# Side-chain chemistry at the interface between a minibinder and a UspA domain

An exposed strand edge beside a helix poses a double chemical problem: its backbone needs hydrogen-bond partners, while the neighbouring leucines need a nonpolar cover that is compatible with the charged residues around them. The site considered here belongs to a UspA domain-containing protein from Nitrososphaerota, and its partner is a 67-residue minibinder. All structures and binding effects described are computed predictions, not experimental measurements.

Target sequence: MMFSKMLTRILVPYDGSKYSVKALTKAMELSHNLDSEIFLFTVVYVDYISPPGMLGFTRTKSEKEVIKKWTESVKADAEKMLKLAVKRCEEKGISASYNITQGNIANEILSFAKRKRISLIVIGSHGLHGIGKLKTLGSVSRRVSEQAKCPVLLVR

Starting binder: MSKEEKKKLIMKILALIVKAAILYKKKNDGVNIRVVLYLDDDDDDDDDDKNHSISLEVEITPKPPPQ

Modelled complex:
Amino acid sequence: MMFSKMLTRILVPYDGSKYSVKALTKAMELSHNLDSEIFLFTVVYVDYISPPGMLGFTRTKSEKEVIKKWTESVKADAEKMLKLAVKRCEEKGISASYNITQGNIANEILSFAKRKRISLIVIGSHGLHGIGKLKTLGSVSRRVSEQAKCPVLLVR
Amino acid sequence: MSKEEKKKLIMKILALIVKAAILYKKKNDGVNIRVVLYLDDDDDDDDDDKNHSISLEVEITPKPPPQ
């Protein structure tokens, strides 16, 4: 029946940092008051350091193979991390899934939110540790909060 | 009010704000709505008088006409 319950779709960008773990915890707490499913989302950033504007600078076949193996290793580690986080959600009766992409972190978060019609993004922000009481956003969380087409919850 | 009761109330208020934002966006297709909520609920703070706060930023602008 098309009146089946429409779950609120919550996107939680997740990299295993204390900030992203806190964001997931709050999303799970929030889901008790929302009828929601959680989409965990990790972006693998595989850019190598290359001077901007350096012409003729190309990767050798050996360098490309090292980057490929490193990328596969990072994705494998991310998958293990995400499976544990999904299990945490399921143990609390919360429907969850995970996705891993490559690219610019903010762009991929925003693109995914659009494609999956995410209702709410729950994302960690930078804390105040070592900088006093200033409210400081990380560049990813700032760009997401500025450009998302759905509500954004920034968790400190 | 106990510390635990305050925390539960804050989460309920947050859920209501989120629900309202989602519904308002669905009903008001002629506007762009940007909603950012800030939750500062750090249980790891050394300060015992815990700062629990929700801040809300809402920007509503008309959608431009289609080209």

The binder's first strand pairs with the target's edge, Val35, Leu37 and Leu39 making backbone hydrogen bonds to target Val152, Leu154 and Arg156. Its first helix covers target Leu30, Leu34, Leu120 and Leu153. Each step edits the current lead, meaning the best binder so far, and is compared with it.

## Step 1: Lys19 to Phe and Val36 to Trp

On the binder's helix, Lys19 hydrogen-bonds to the backbone of target Asn33 and touches Leu34; on its first strand, Val36 rests against target Ser145 and Leu154. Making both aromatic is predicted to diminish binding, and the edits are dropped. Phe19 loses the hydrogen bond, and Trp36 exchanges target Ser145 for Arg156. The binder shifts, giving its Lys25 new contacts but breaking the backbone bond from its Leu37 to target Val152. Disturbed strand pairing may contribute to the loss.

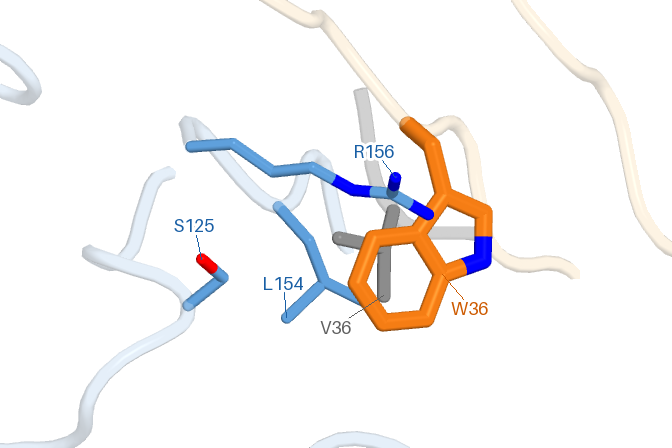
Val36 to Trp, with the old binder laid onto the new pose, showing the old side chain in gray, the new in orange and target Ser125, Leu154 and Arg156 in blue. The close-ups each come from a single predicted structure, whose polar contacts are dashed; the text follows the consensus of the predictions, so the two can differ.

## Step 2: Lys7 to Arg

Lys7, early in the binder's helix, forms a salt bridge with target Glu29 while lying near the positive Lys26. Arginine leaves predicted binding about the same and is not kept. It makes the same bridge, so the two cations appear interchangeable here.

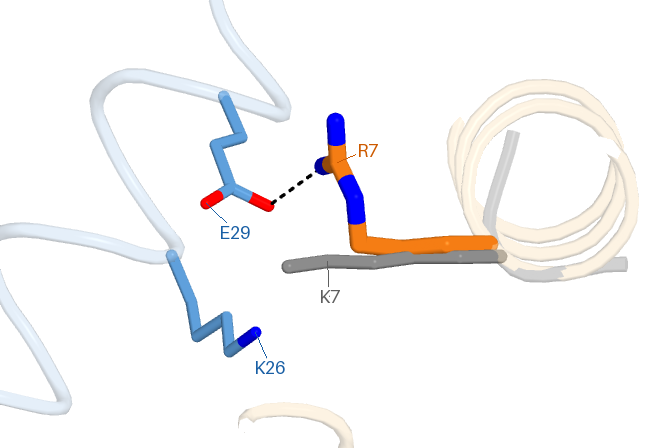
Lys7 to Arg beside target Lys26 and Glu29.

## Step 3: Leu37 to Phe

Leu37, in the binder's first strand, pairs with target Val152 and Leu154 and leans on Leu153. With phenylalanine, predicted binding is essentially unchanged, and leucine stays. Phe37 keeps all these contacts, probably because the hydrogen bonds belong to the backbone and either side chain can supply the nonpolar surface.

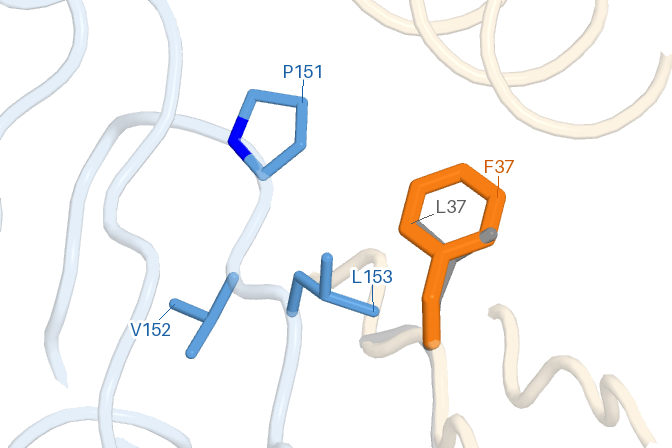
Leu37 to Phe with target Pro151, Val152 and Leu153.

## Step 4: Leu14 to Phe and Val36 to Ile

The binder's helical Leu14 sits against target Leu30 and Leu153, and its Val36 against target Ser145 and Leu154. Enlarging both is predicted to diminish binding greatly, so the current lead stands. The variant cannot be placed reliably on the target, leaving its contacts unknown. Crowding is possible, but neither edit can be singled out.

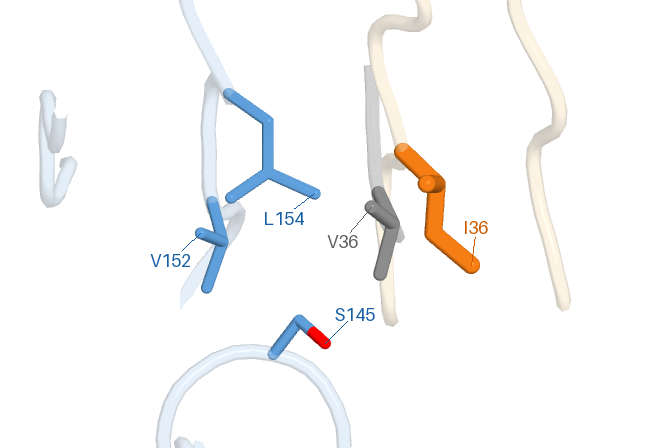
Val36 to Ile near target Ser145, Val152 and Leu154, with the variant laid onto the earlier design's pose.

## Step 5: Leu14 to Phe and Asp42 to Pro

Binder Leu14, which touches target Leu30 and Leu153, again becomes phenylalanine, while proline replaces Asp42, a loop residue without a lasting target contact. This pair is predicted to diminish binding and is discarded. Phe14 keeps both partners and adds target Leu120, Pro42 grazes target Lys22, and binder Met11 loses target Glu29. The ring may displace the helix, although the proline's rigidity or the removed charge could also matter.

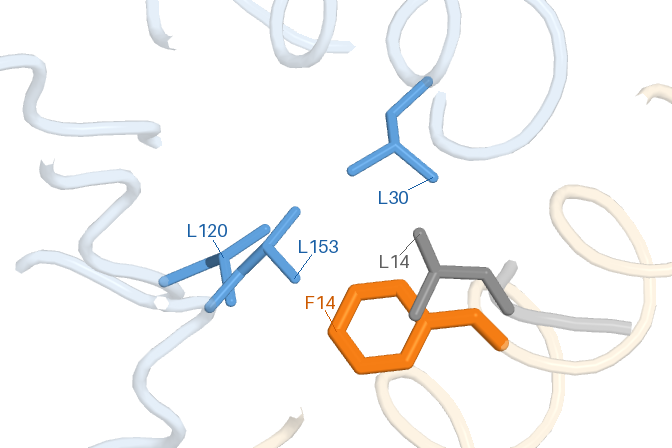
Leu14 to Phe among target Leu30, Leu120 and Leu153.

## Step 6: Leu14 to His and Arg34 to Ala

Binder Leu14 covers target Leu30 and Leu153, while Arg34, on the first strand, hydrogen-bonds to the backbone of target Ser145 and touches Glu146. Together the replacements are predicted to diminish binding sharply, and neither is retained. No dependable bound arrangement emerges. A polar imidazole among leucines and the removal of arginine's hydrogen-bonding group are both plausible costs.

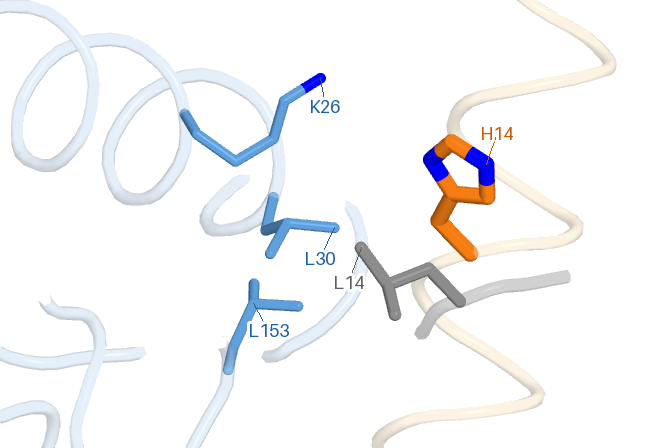
Leu14 to His with target Lys26, Leu30 and Leu153.

## Step 7: Met11 to Tyr and Val18 to Phe

Along the binder's helix, Met11 contacts target Glu29 and Leu30, and Val18 contacts target Leu34 and Leu120. The two rings are predicted to diminish binding and are set aside. Tyr11 adds a hydrogen bond to target Lys26, and Phe18 spreads over target Leu30, Leu120, Pro151 and Leu153. Between them, however, binder Leu14 loses target Leu153, suggesting that bulky neighbours hold it away from the surface.

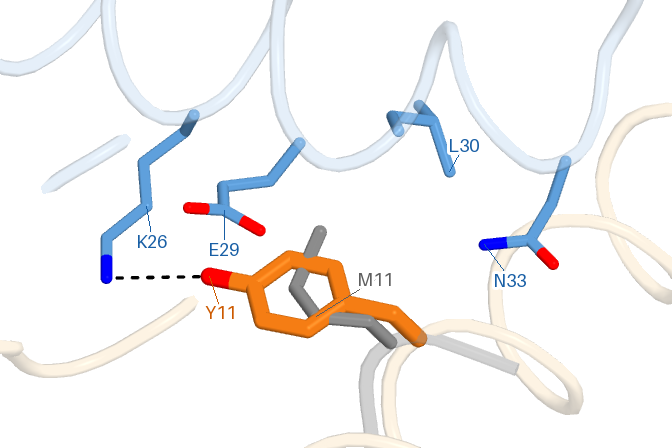
Met11 to Tyr beside target Lys26, Glu29, Leu30 and Asn33.

## Step 8: His52 to Ile

His52 lies on the binder's second strand and has no persistent contact with the target. Isoleucine is predicted to boost binding, and this variant becomes the current lead. Ile52 has no such contact either, so the interface does not explain the gain. Beta-branched residues favor strands, and this one may steady the binder's own sheet.

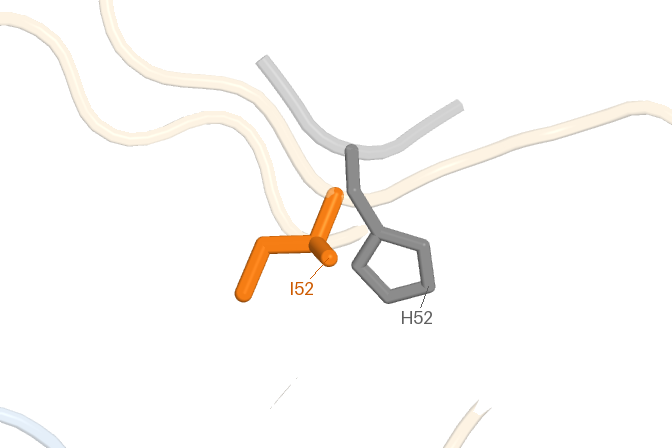
His52 to Ile, with no target residue close enough to draw.

## Step 9: Lys7 to Arg and Ile10 to Val

In the current lead, Lys7 remains near target Lys26 but no longer bridges to Glu29; Ile10, on the same binder helix, has no regular target partner. The combination is predicted to boost binding, and both edits are carried forward. Arg7 restores the salt bridge to target Glu29, while Val10 stays off the interface. Arginine may help now because, unlike in step 2, there is a bridge to recover, but the gain could equally come from Val10.

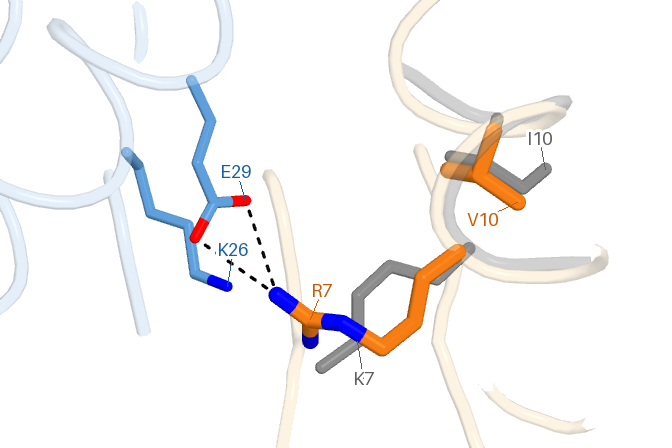
Lys7 to Arg and Ile10 to Val, with target Lys26 and Glu29.

## Step 10: Ala15 to Ile and Ser55 to Val

Ala15 on the binder's helix fits against target Asn33 and Leu34, whereas Ser55 on its second strand makes no sustained contact. These edits are predicted to diminish binding and are not adopted. Ile15 retains only target Asn33, and Val55 finds no partner. Binder Val18 gains target Leu34 as Met11 loses target Leu30, which suggests that the larger residue at position 15 alters how the helix sits.

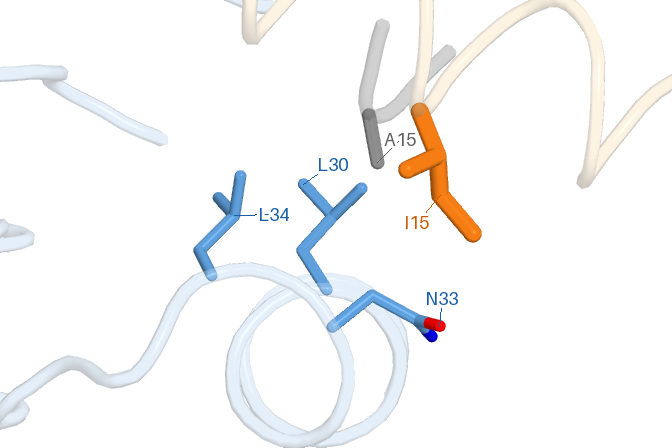
Ala15 to Ile against target Leu30, Asn33 and Leu34.

## Step 11: Ser55 to Glu

Binder Ser55, still without a stable target contact, now becomes acidic. Predicted binding hardly moves, and serine remains. Glu55 forms a salt bridge with target Arg156, and binder Asp43 forms another with target Lys26, but binder Asp41 approaches the similarly charged target Glu29. That repulsion, or the cost of stripping water from charges, may offset the new pairs.

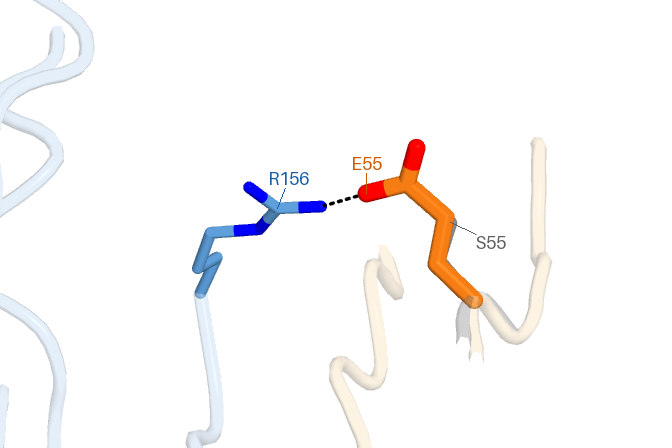
Ser55 to Glu with target Arg156.

## Step 12: Leu14 to Ile and Ile22 to His

On the binder's helix, Leu14 meets target Leu30 and Leu153, and Ile22 touches Ser119 in a target loop. Changing both is predicted to boost binding, and the variant takes over as the current lead. Ile14 preserves both leucine contacts. His22 still touches target Ser119, and now hydrogen-bonds to its backbone and reaches Pro151. Meanwhile, binder Arg7 loses its salt bridge and binder Ala21 leaves target Pro151. Histidine plausibly suits this loop by combining a flat surface with a polar group, although its contribution is not isolated.

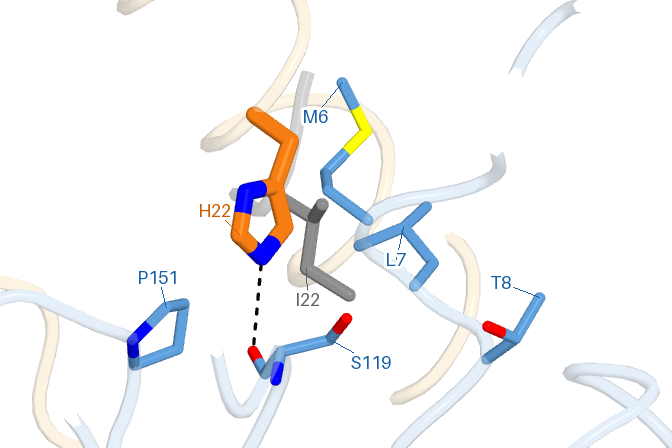
Ile22 to His with target Met6, Leu7, Thr8, Ser119 and Pro151.

## Step 13: Lys50 to Ala and Glu59 to Thr

Neither Lys50, in a binder loop, nor Glu59, on the second strand, consistently touches the target. Removing both charges has little effect on predicted binding, and the current lead is unchanged. Ala50 and Thr59 also stay clear of the interface, which probably accounts for the indifference.

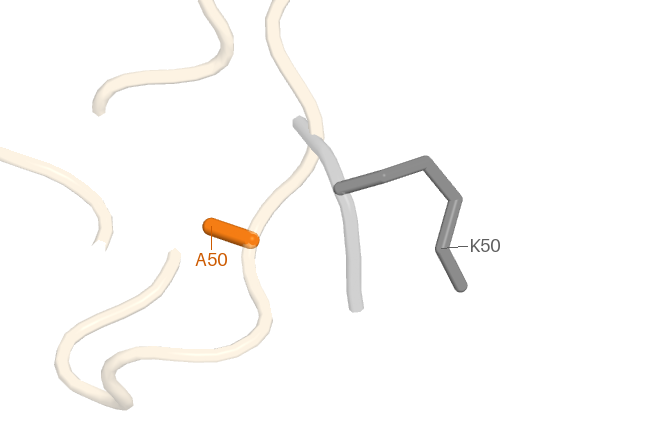
Lys50 to Ala, with the old binder laid onto the new pose and no target residue near enough to draw.

## Step 14: Ser2 to Thr

Ser2 occupies the binder's amino-terminal loop and has no settled target contact. Binding is predicted to stay level with threonine, which is not kept. Thr2 likewise lacks a partner, so its extra methyl group presumably has little to act on.

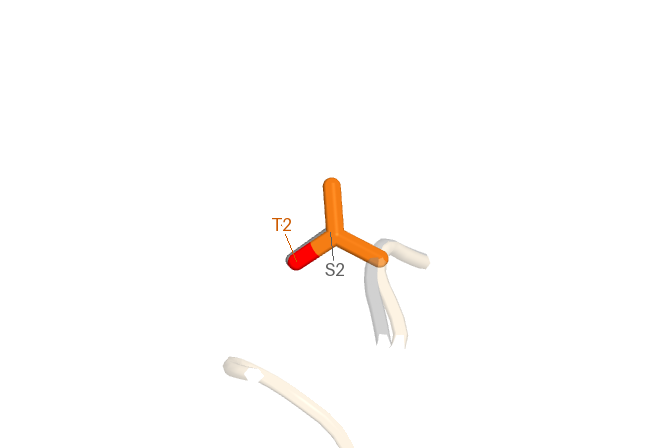
Ser2 to Thr, with no target residue within drawing range.

## Step 15: Ile14 to Tyr and Asp40 to Trp

Binder Ile14 contacts target Leu30 and Leu153, and in the current lead Asp40, on the first strand, lies against target Arg156 in a salt bridge. The double edit is predicted to diminish binding severely and is rejected. Tyr14 keeps only target Leu153. Trp40 touches target Arg156 without pairing its charge, and binder Tyr38 loses that arginine. A poor fit at position 14 would agree with earlier steps, though tryptophan may share the responsibility.

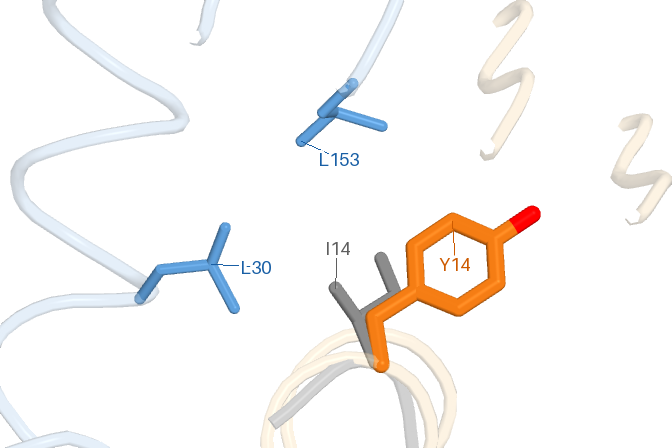
Ile14 to Tyr beside target Leu30 and Leu153.

## Step 16: Lys12 to Arg and Asp40 to Tyr

Lys12 on the binder's helix only brushes target Asn33, while binder Asp40 pairs with target Arg156. Predicted binding is much the same after these edits, and neither is carried forward. Arg12 remains marginal. Tyr40 touches target Arg156 without a salt bridge, and binder Tyr38 again loses its contact there. The bridge thus seems dispensable, pointing indirectly to Tyr14 as the larger problem in step 15.

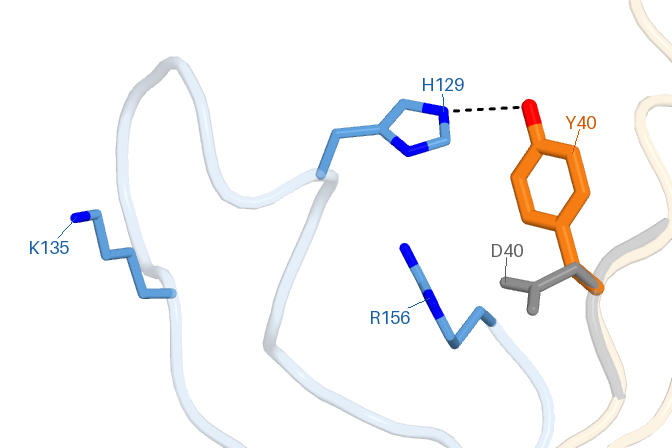
Asp40 to Tyr with target His129, Lys135 and Arg156.

## Step 17: Tyr38 to Arg

Tyr38, on the binder's first strand, lies across target Leu154 and Arg156. Arginine makes no appreciable difference to predicted binding, so tyrosine stays. Arg38 keeps only target Leu154, binder Arg34 loses its hydrogen bond to target Ser145, and binder Asp40 packs less closely with target Arg156. Arginine's long aliphatic segment may be an adequate substitute for the ring against the leucine.

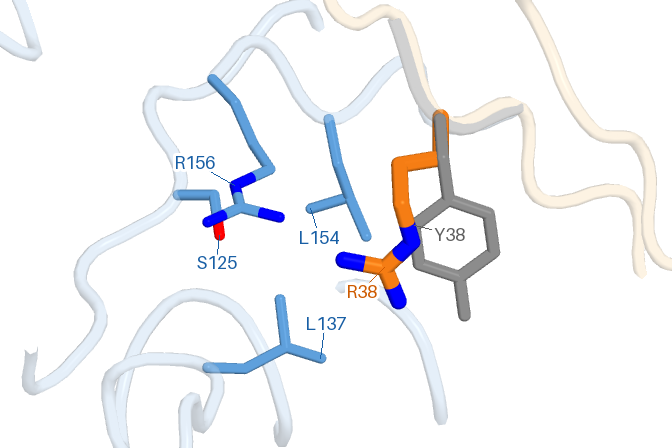
Tyr38 to Arg with target Ser125, Leu137, Leu154 and Arg156.

## The resulting design and what the predictions favor

The best design is the one reached in step 12, carrying Lys7 to Arg, Ile10 to Val, Leu14 to Ile, Ile22 to His and His52 to Ile. Together these edits are predicted to boost binding greatly over the start, and the interface is modelled with confidence.

Final binder: MSKEEKRKLVMKIIALIVKAAHLYKKKNDGVNIRVVLYLDDDDDDDDDDKNISISLEVEITPKPPPQ

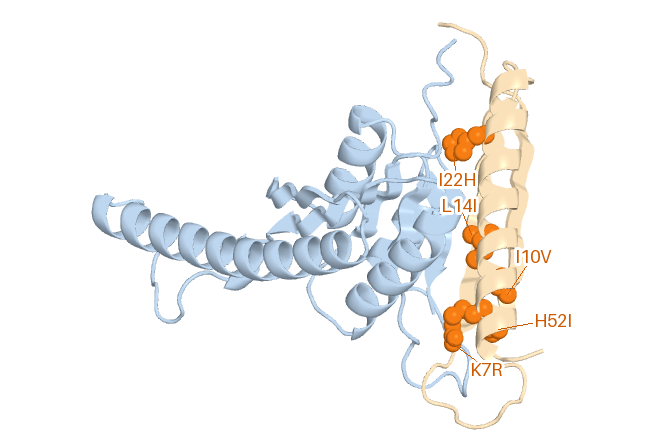
The whole final complex, with the target pale blue, the binder pale orange and side chains that differ from the start as orange spheres.

The predictions favor a binder whose positions 35, 37 and 39 stay paired with the backbone of target Val152, Leu154 and Arg156. Side chains along this strand have some freedom: leucine or phenylalanine at 37, tyrosine or arginine at 38, and aspartate or tyrosine at 40. Valine remains the safest choice at 36.

Over the target's leucine patch, the favored helix presents nonaromatic, nonpolar residues: Met11, isoleucine or leucine at 14, Ala15 and Val18. Around them, binder Lys19, His22, Lys25 and Arg34 offer hydrogen bonds to the target backbone at Asn33, Ser119, Lys149 and Ser145, respectively. Away from the interface, isoleucine is preferred to histidine at binder position 52.

The main thing to avoid appears to be extra bulk on the helix's nonpolar face. Every variant with a ring at 11, 14 or 18, or a larger residue at 15, is predicted to diminish binding, although each carries two edits. Additional salt bridges bring no dependable gain, and the predictions instead favor a closely seated helix beside an undisturbed strand pair.